Side-chain replacements in a minibinder for a bacterial monooxygenase

The target was the antibiotic biosynthesis monooxygenase from a Rhodospirillaceae bacterium.

Target sequence: MAIAVTLELKTQPGKGGELVGALKGMLGDTRARQGAQKIEMVVNQDDSDHIVVYEIWDTKEDHQAYMGWRQERGDLDALGGLVAEPPKVTYYDIADPG

Starting binder sequence: EMTAEEALKFIKKFHKEFYKEYAKKIKDIVKEAVENAKSYEEAKKIVRKRLPLDPNNPYFFNINFLAGKLLEAFKKELEEKEQ

Modelled complex:
Amino acid sequence: MAIAVTLELKTQPGKGGELVGALKGMLGDTRARQGAQKIEMVVNQDDSDHIVVYEIWDTKEDHQAYMGWRQERGDLDALGGLVAEPPKVTYYDIADPG
Amino acid sequence: EMTAEEALKFIKKFHKEFYKEYAKKIKDIVKEAVENAKSYEEAKKIVRKRLPLDPNNPYFFNINFLAGKLLEAFKKELEEKEQ
Repeated sequence: MAIAVTLELKTQPGKGGELVGALKGMLGDTRARQGAQKIEMVVNQDDSDHIVVYEIWDTKEDHQAYMGWRQERGDLDALGGLVAEPPKVTYYDIADPG
Repeated sequence: EMTAEEALKFIKKFHKEFYKEYAKKIKDIVKEAVENAKSYEEAKKIVRKRLPLDPNNPYFFNINFLAGKLLEAFKKELEEKEQ
């Protein structure tokens, strides 16, 4: 049964647009990963330095494999320079698939 | 931009269990990488090889965040080594 994942990012002041641009460059590969179903990036209307990537995956394990792949590539290093605190990943059961 | 010192204060204040378990190990890994690398890119590779790479680790992003911020403090020094 598919799951939802959120990746919450809070950037250094004024860096939200730069983070969005960097993530746009990465999310094509994310969408191509085994198990990725839906990937949307949203920006808090009241705080452009607060970004959430909303994701639907086949399994938690597929998302964890994806994160390991990003780590091995060194892709996460660039995001670290833009955030004000560690990104937060949360896994959800889908209570109402719509 | 958050400095390495600011990142350490943040982690120590808001991620105390992570700080106690990992901060010294990560500092040591970064220091060794800087001492053995001839470039900033090489230092990043050394650090990435040495860090615990387990996406199931609940501290996965904390490890990457702190290592990245600590290594950034040496970027200028490492770039000077590159000539």

All structures and changes in binding described here were computed, not measured.

For the design carrying N56L and F61V, predicted affinity fell relative to the starting binder, the initial parent. Binder N56 had hydrogen-bonded to target Q64, while F61, on the binder's fourth helix, had rested against target L7, M67, P87 and V89. The new complex could not be modelled reliably. Valine may have been too short for this nonpolar patch, but the replacements were not tested separately.

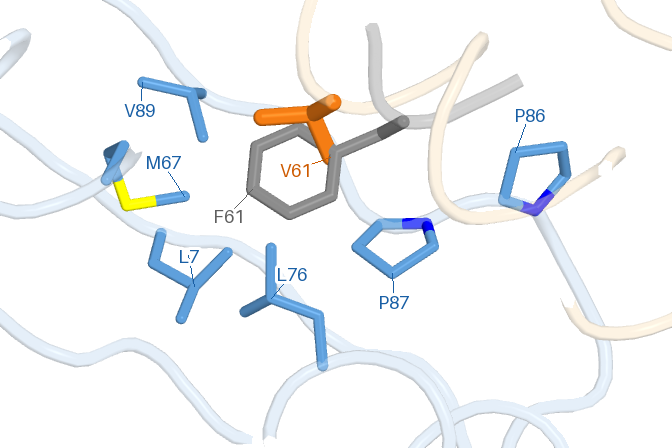
F61V is shown near target L7, M67, P87 and V89, with the old side chain gray, the new one orange and target residues blue. Each close-up shows one of several predicted models, with close polar atoms joined by dashes; a bond that most other predictions lack is treated as absent in the text.

The effect of F65W on predicted binding was an improvement. On the fourth helix, phenylalanine had lain along target V83, A84, E85 and P86. Tryptophan covered G80 and A84 to P86 and hydrogen-bonded to the backbone of V83. Its broader ring, with an NH donor that phenylalanine lacks, probably suited this target loop. This design became the parent.

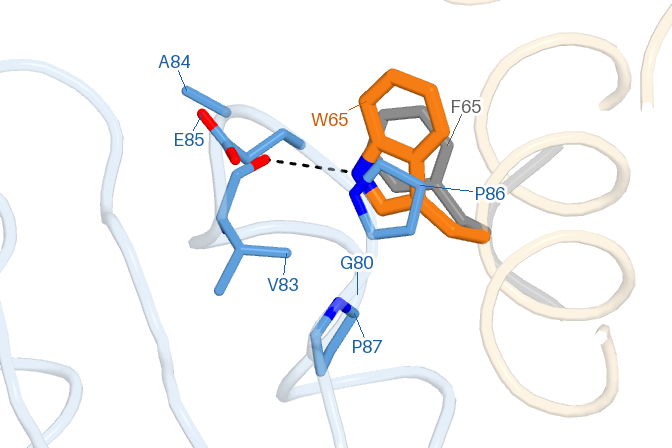
F65W is shown beside target G80 and V83 to P87.

Against that parent, the design with F10Y, N56Y and F61W lost heavily on predicted affinity. The original residues had met target E85, Q64 and the nonpolar patch, respectively. All the new side chains were larger, so crowding was plausible, but no dependable structure emerged to locate the fault.

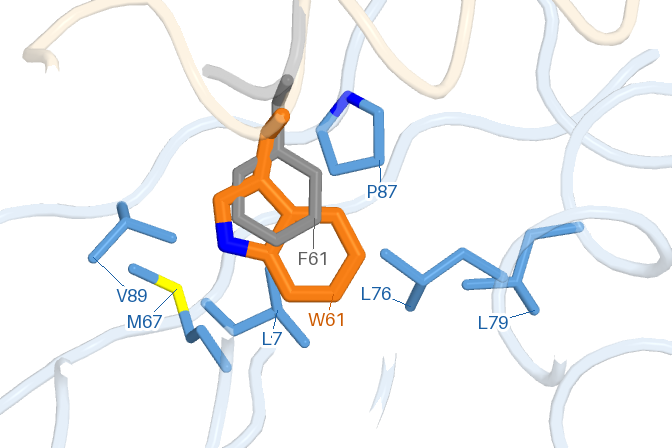
F61W is shown near target L7, M67, L76 and V89.

F61Y alone gave a weaker predicted binder than the parent. Tyrosine kept the ring's contacts and also reached target L76, while binder P55 lost touch with target M67. Placing a hydroxyl among nonpolar groups, with no hydrogen bond to the target in return, may have cost more than the added packing supplied.

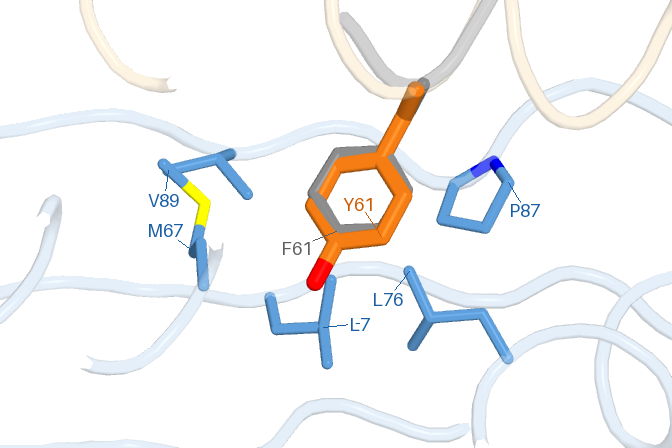
F61Y is shown with target L7, M67, L76, P87 and V89.

In the model, F14N appeared to leave the binder better at binding. Neither residue at this position in the binder's first helix touched the target consistently, so the contacts did not explain the gain. The replacement was carried forward.

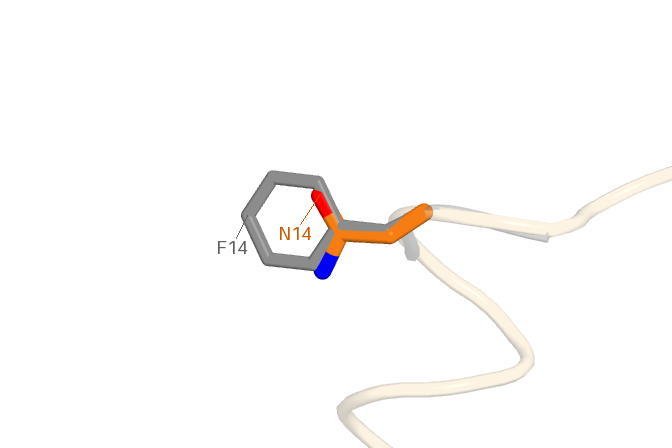
F14N is shown with no target residue close enough to draw.

For the F60L design, computed affinity dropped below the parent's. Binder F60, on the fourth helix, had spanned target M67, Q71 and L76, and leucine no longer reached M67. Binder R48 also separated from target Q71 and G74, and binder P55 from target Q64. The flat ring apparently filled this site in a way that supported neighboring contacts.

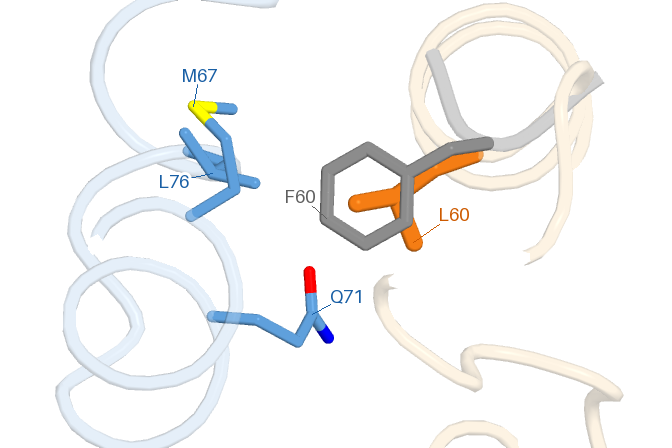
F60L is shown against target M67, Q71 and L76.

The joint effect of F60I and F61I was a large reduction in predicted binding, and the binder's placement became uncertain. The adjacent rings had covered a surface including target L7, M67, L76 and V89. Isoleucine is also hydrophobic, but its shorter, branched shape probably could not reproduce that coverage.

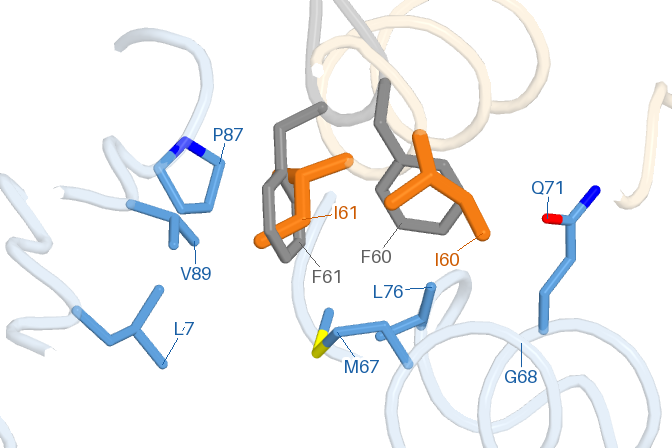
F60I and F61I are shown near target L7, M67, Q71, L76 and V89.

The K69L design lost to the parent on predicted affinity. Lysine, on the fourth helix, had only grazed target Q12, G80, G81 and V83, and leucine grazed just the glycines. The backbone hydrogen bond of binder W65 shifted from target V83 to G80. A long side chain with a polar tip may have suited this edge better, although such faint contacts were thin evidence.

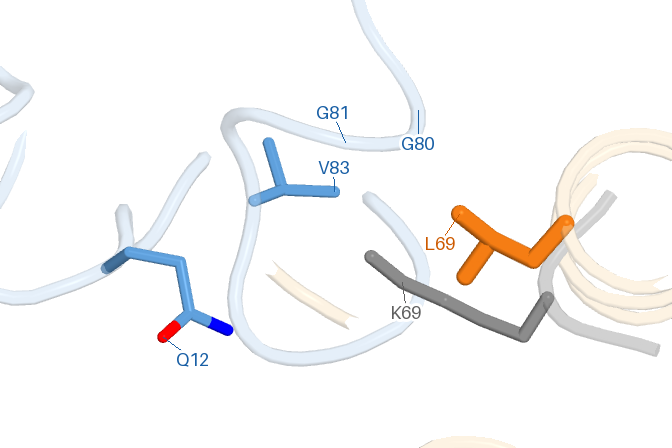
K69L is shown near target Q12, G80, G81 and V83.

Built with I11L, N62E and G68V, the next design was a stronger predicted binder and replaced the parent. Binder positions 11 and 62 still leaned on target P86. Valine 68, on the fourth helix, packed against target D77 and G80, where glycine had made no lasting contact. Binder H15, R48 and P55 gained contacts with target P86, E72 and G68, respectively, while binder F61 drew away from target L76. Filling a gap at 68 was an attractive explanation, but this comparison could not apportion the credit.

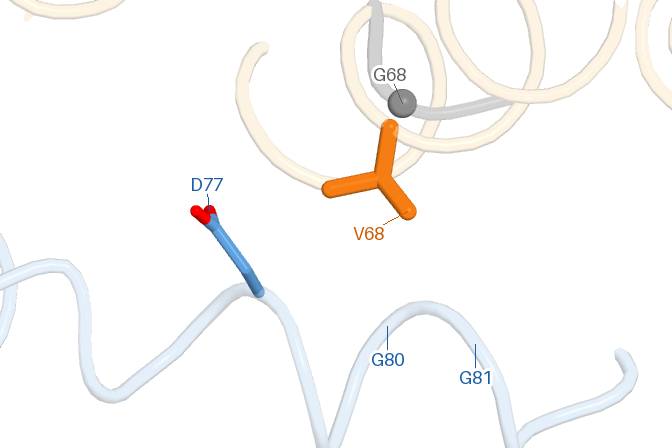
G68V is shown opposite target D77, G80 and G81.

Together, E1Y, F10W and F60M appeared to leave the modelled binder much worse at binding. The binder's first residue gave up a salt bridge to target K15 and merely brushed Q12 and P13. Tryptophan 10 touched target P86 as well as E85, but binder L11 and H15 lost P86. Methionine 60 retained only target M67. Any of these changes could have contributed.

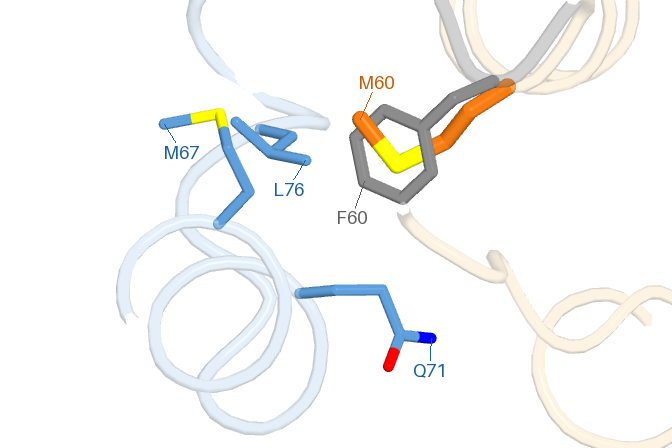
F60M is shown near target M67, Q71 and L76.

With F60M alone, predicted affinity also fell steeply. Methionine again touched target M67 while missing Q71 and L76, and binder R48 came away from target Q71, E72 and G74. This replacement was therefore sufficient for a large loss, perhaps because a slender, flexible chain could not span the site as a rigid ring did.

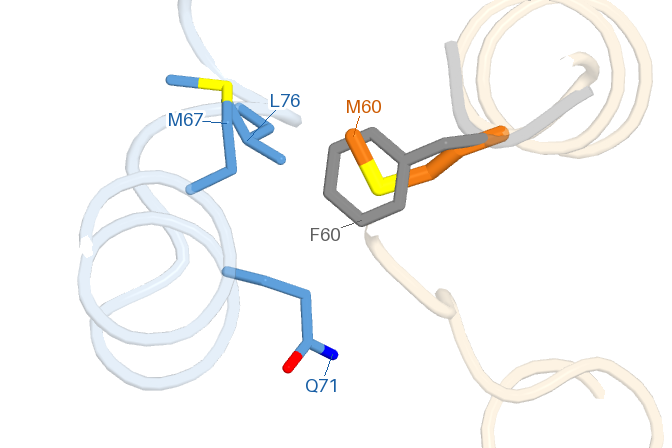
F60M, made alone, is shown with target M67, Q71 and L76.

The effect of N64Y with W65V, judged against the parent, was a severe reduction in computed binding. Binder N64 had only skimmed target Q71, L76 and D77, whereas W65 had packed along the target loop and bonded to the backbone at G80 and V83. No trustworthy arrangement was obtained. Valine could offer neither the ring nor its donor, though the bulky tyrosine might also have interfered.

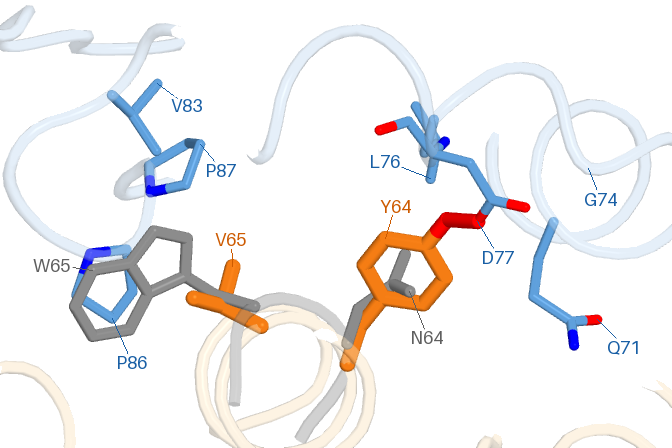
N64Y and W65V are shown near target Q71, L76, D77, V83 and P86.

Against the parent, the design with L53M and N64L won on predicted affinity and was adopted. Methionine, in a binder loop, preserved the contact with target Q71. Leucine 64 settled against target L76, turning a marginal polar contact into a hydrophobic pairing. Binder K69 gained a hydrogen bond to the target G81 backbone, although binder N56 lost its bond to target Q64 and binder P55 left target M67 and G68. The leucine pairing was a plausible source of the gain, but it was not isolated.

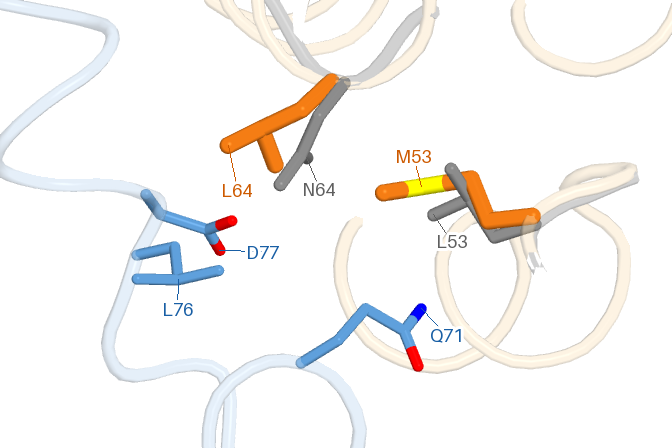
L53M and N64L are shown beside target Q71, L76 and D77.

The F60Y design was predicted to be a far weaker binder than this parent. Tyrosine still packed against target M67 and L76 and formed hydrogen bonds to Q71 and the M67 backbone. Binder N56 regained its bond to target Q64, but binder M2, F10 and K69 lost their contacts with target A84, P86 and G81, respectively. Accommodating the hydroxyl may have shifted the binder, so that local bonds came at the expense of the wider fit.

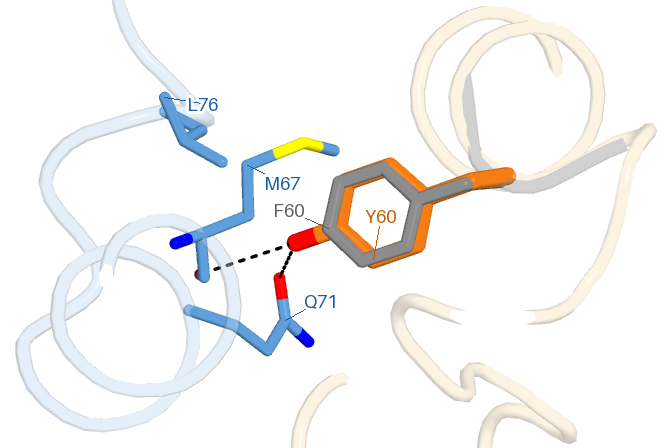
F60Y is shown against target M67, Q71 and L76.

In the model, the reversion V68G left the binder worse at binding. Packing against target D77 and G80 disappeared, as did the contacts of binder M2, F10 and M53 with target A84, P86 and Q71. Valine thus mattered in this parent, probably by filling space and perhaps because glycine makes a helix less stable.

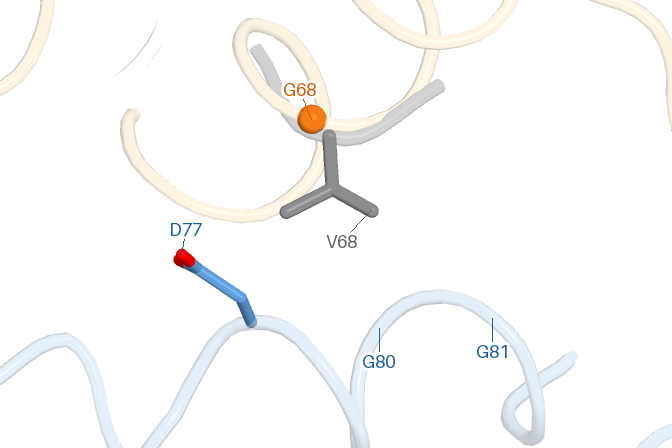
V68G is shown opposite target D77, G80 and G81.

For the F61M design, predicted affinity stayed about level, and the parent was retained. Methionine missed target L7 but kept M67, P87 and V89. A sufficiently long nonpolar chain could apparently substitute for the ring here, unlike at position 60.

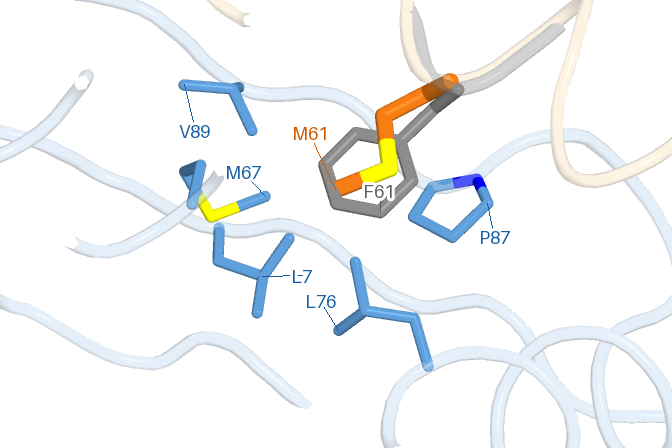
F61M is shown with target L7, M67, L76, P87 and V89.

The best design carried I11L, F14N, L53M, N62E, N64L, F65W and G68V. Its interface was modelled with confidence, and its predicted binding was far better than the starting binder's.

Final binder sequence: EMTAEEALKFLKKNHKEFYKEYAKKIKDIVKEAVENAKSYEEAKKIVRKRLPMDPNNPYFFEILWLAVKLLEAFKKELEEKEQ

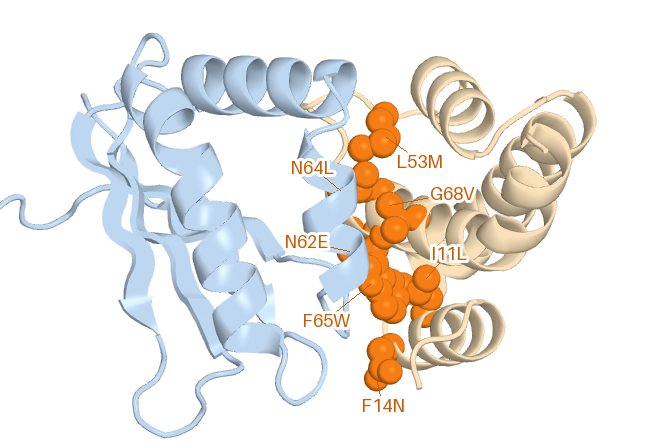
The final complex is shown with the target pale blue, the binder pale orange and side chains that differ from the start as orange spheres.

For this target, the predictions favored a largely nonpolar face on the binder's fourth helix. Position 60 was best served by phenylalanine across target M67, Q71 and L76, while position 61 accepted phenylalanine or methionine against target M67, P87 and V89. At 65, tryptophan combined packing with hydrogen bonds to the target backbone. Valine was preferred to glycine at 68, and lysine to leucine at 69. Leucine at 64, facing target L76, had support only alongside L53M. Around this core, binder F10, L11, H15 and E62 met target P86, and binder R48 and M53 met target Q71. Asparagine was favored at 14 for reasons the interface did not reveal. The predictions argued against tyrosine at 60 or 61, leucine or methionine at 60, and, less conclusively, short branched side chains at 60, 61 or 65.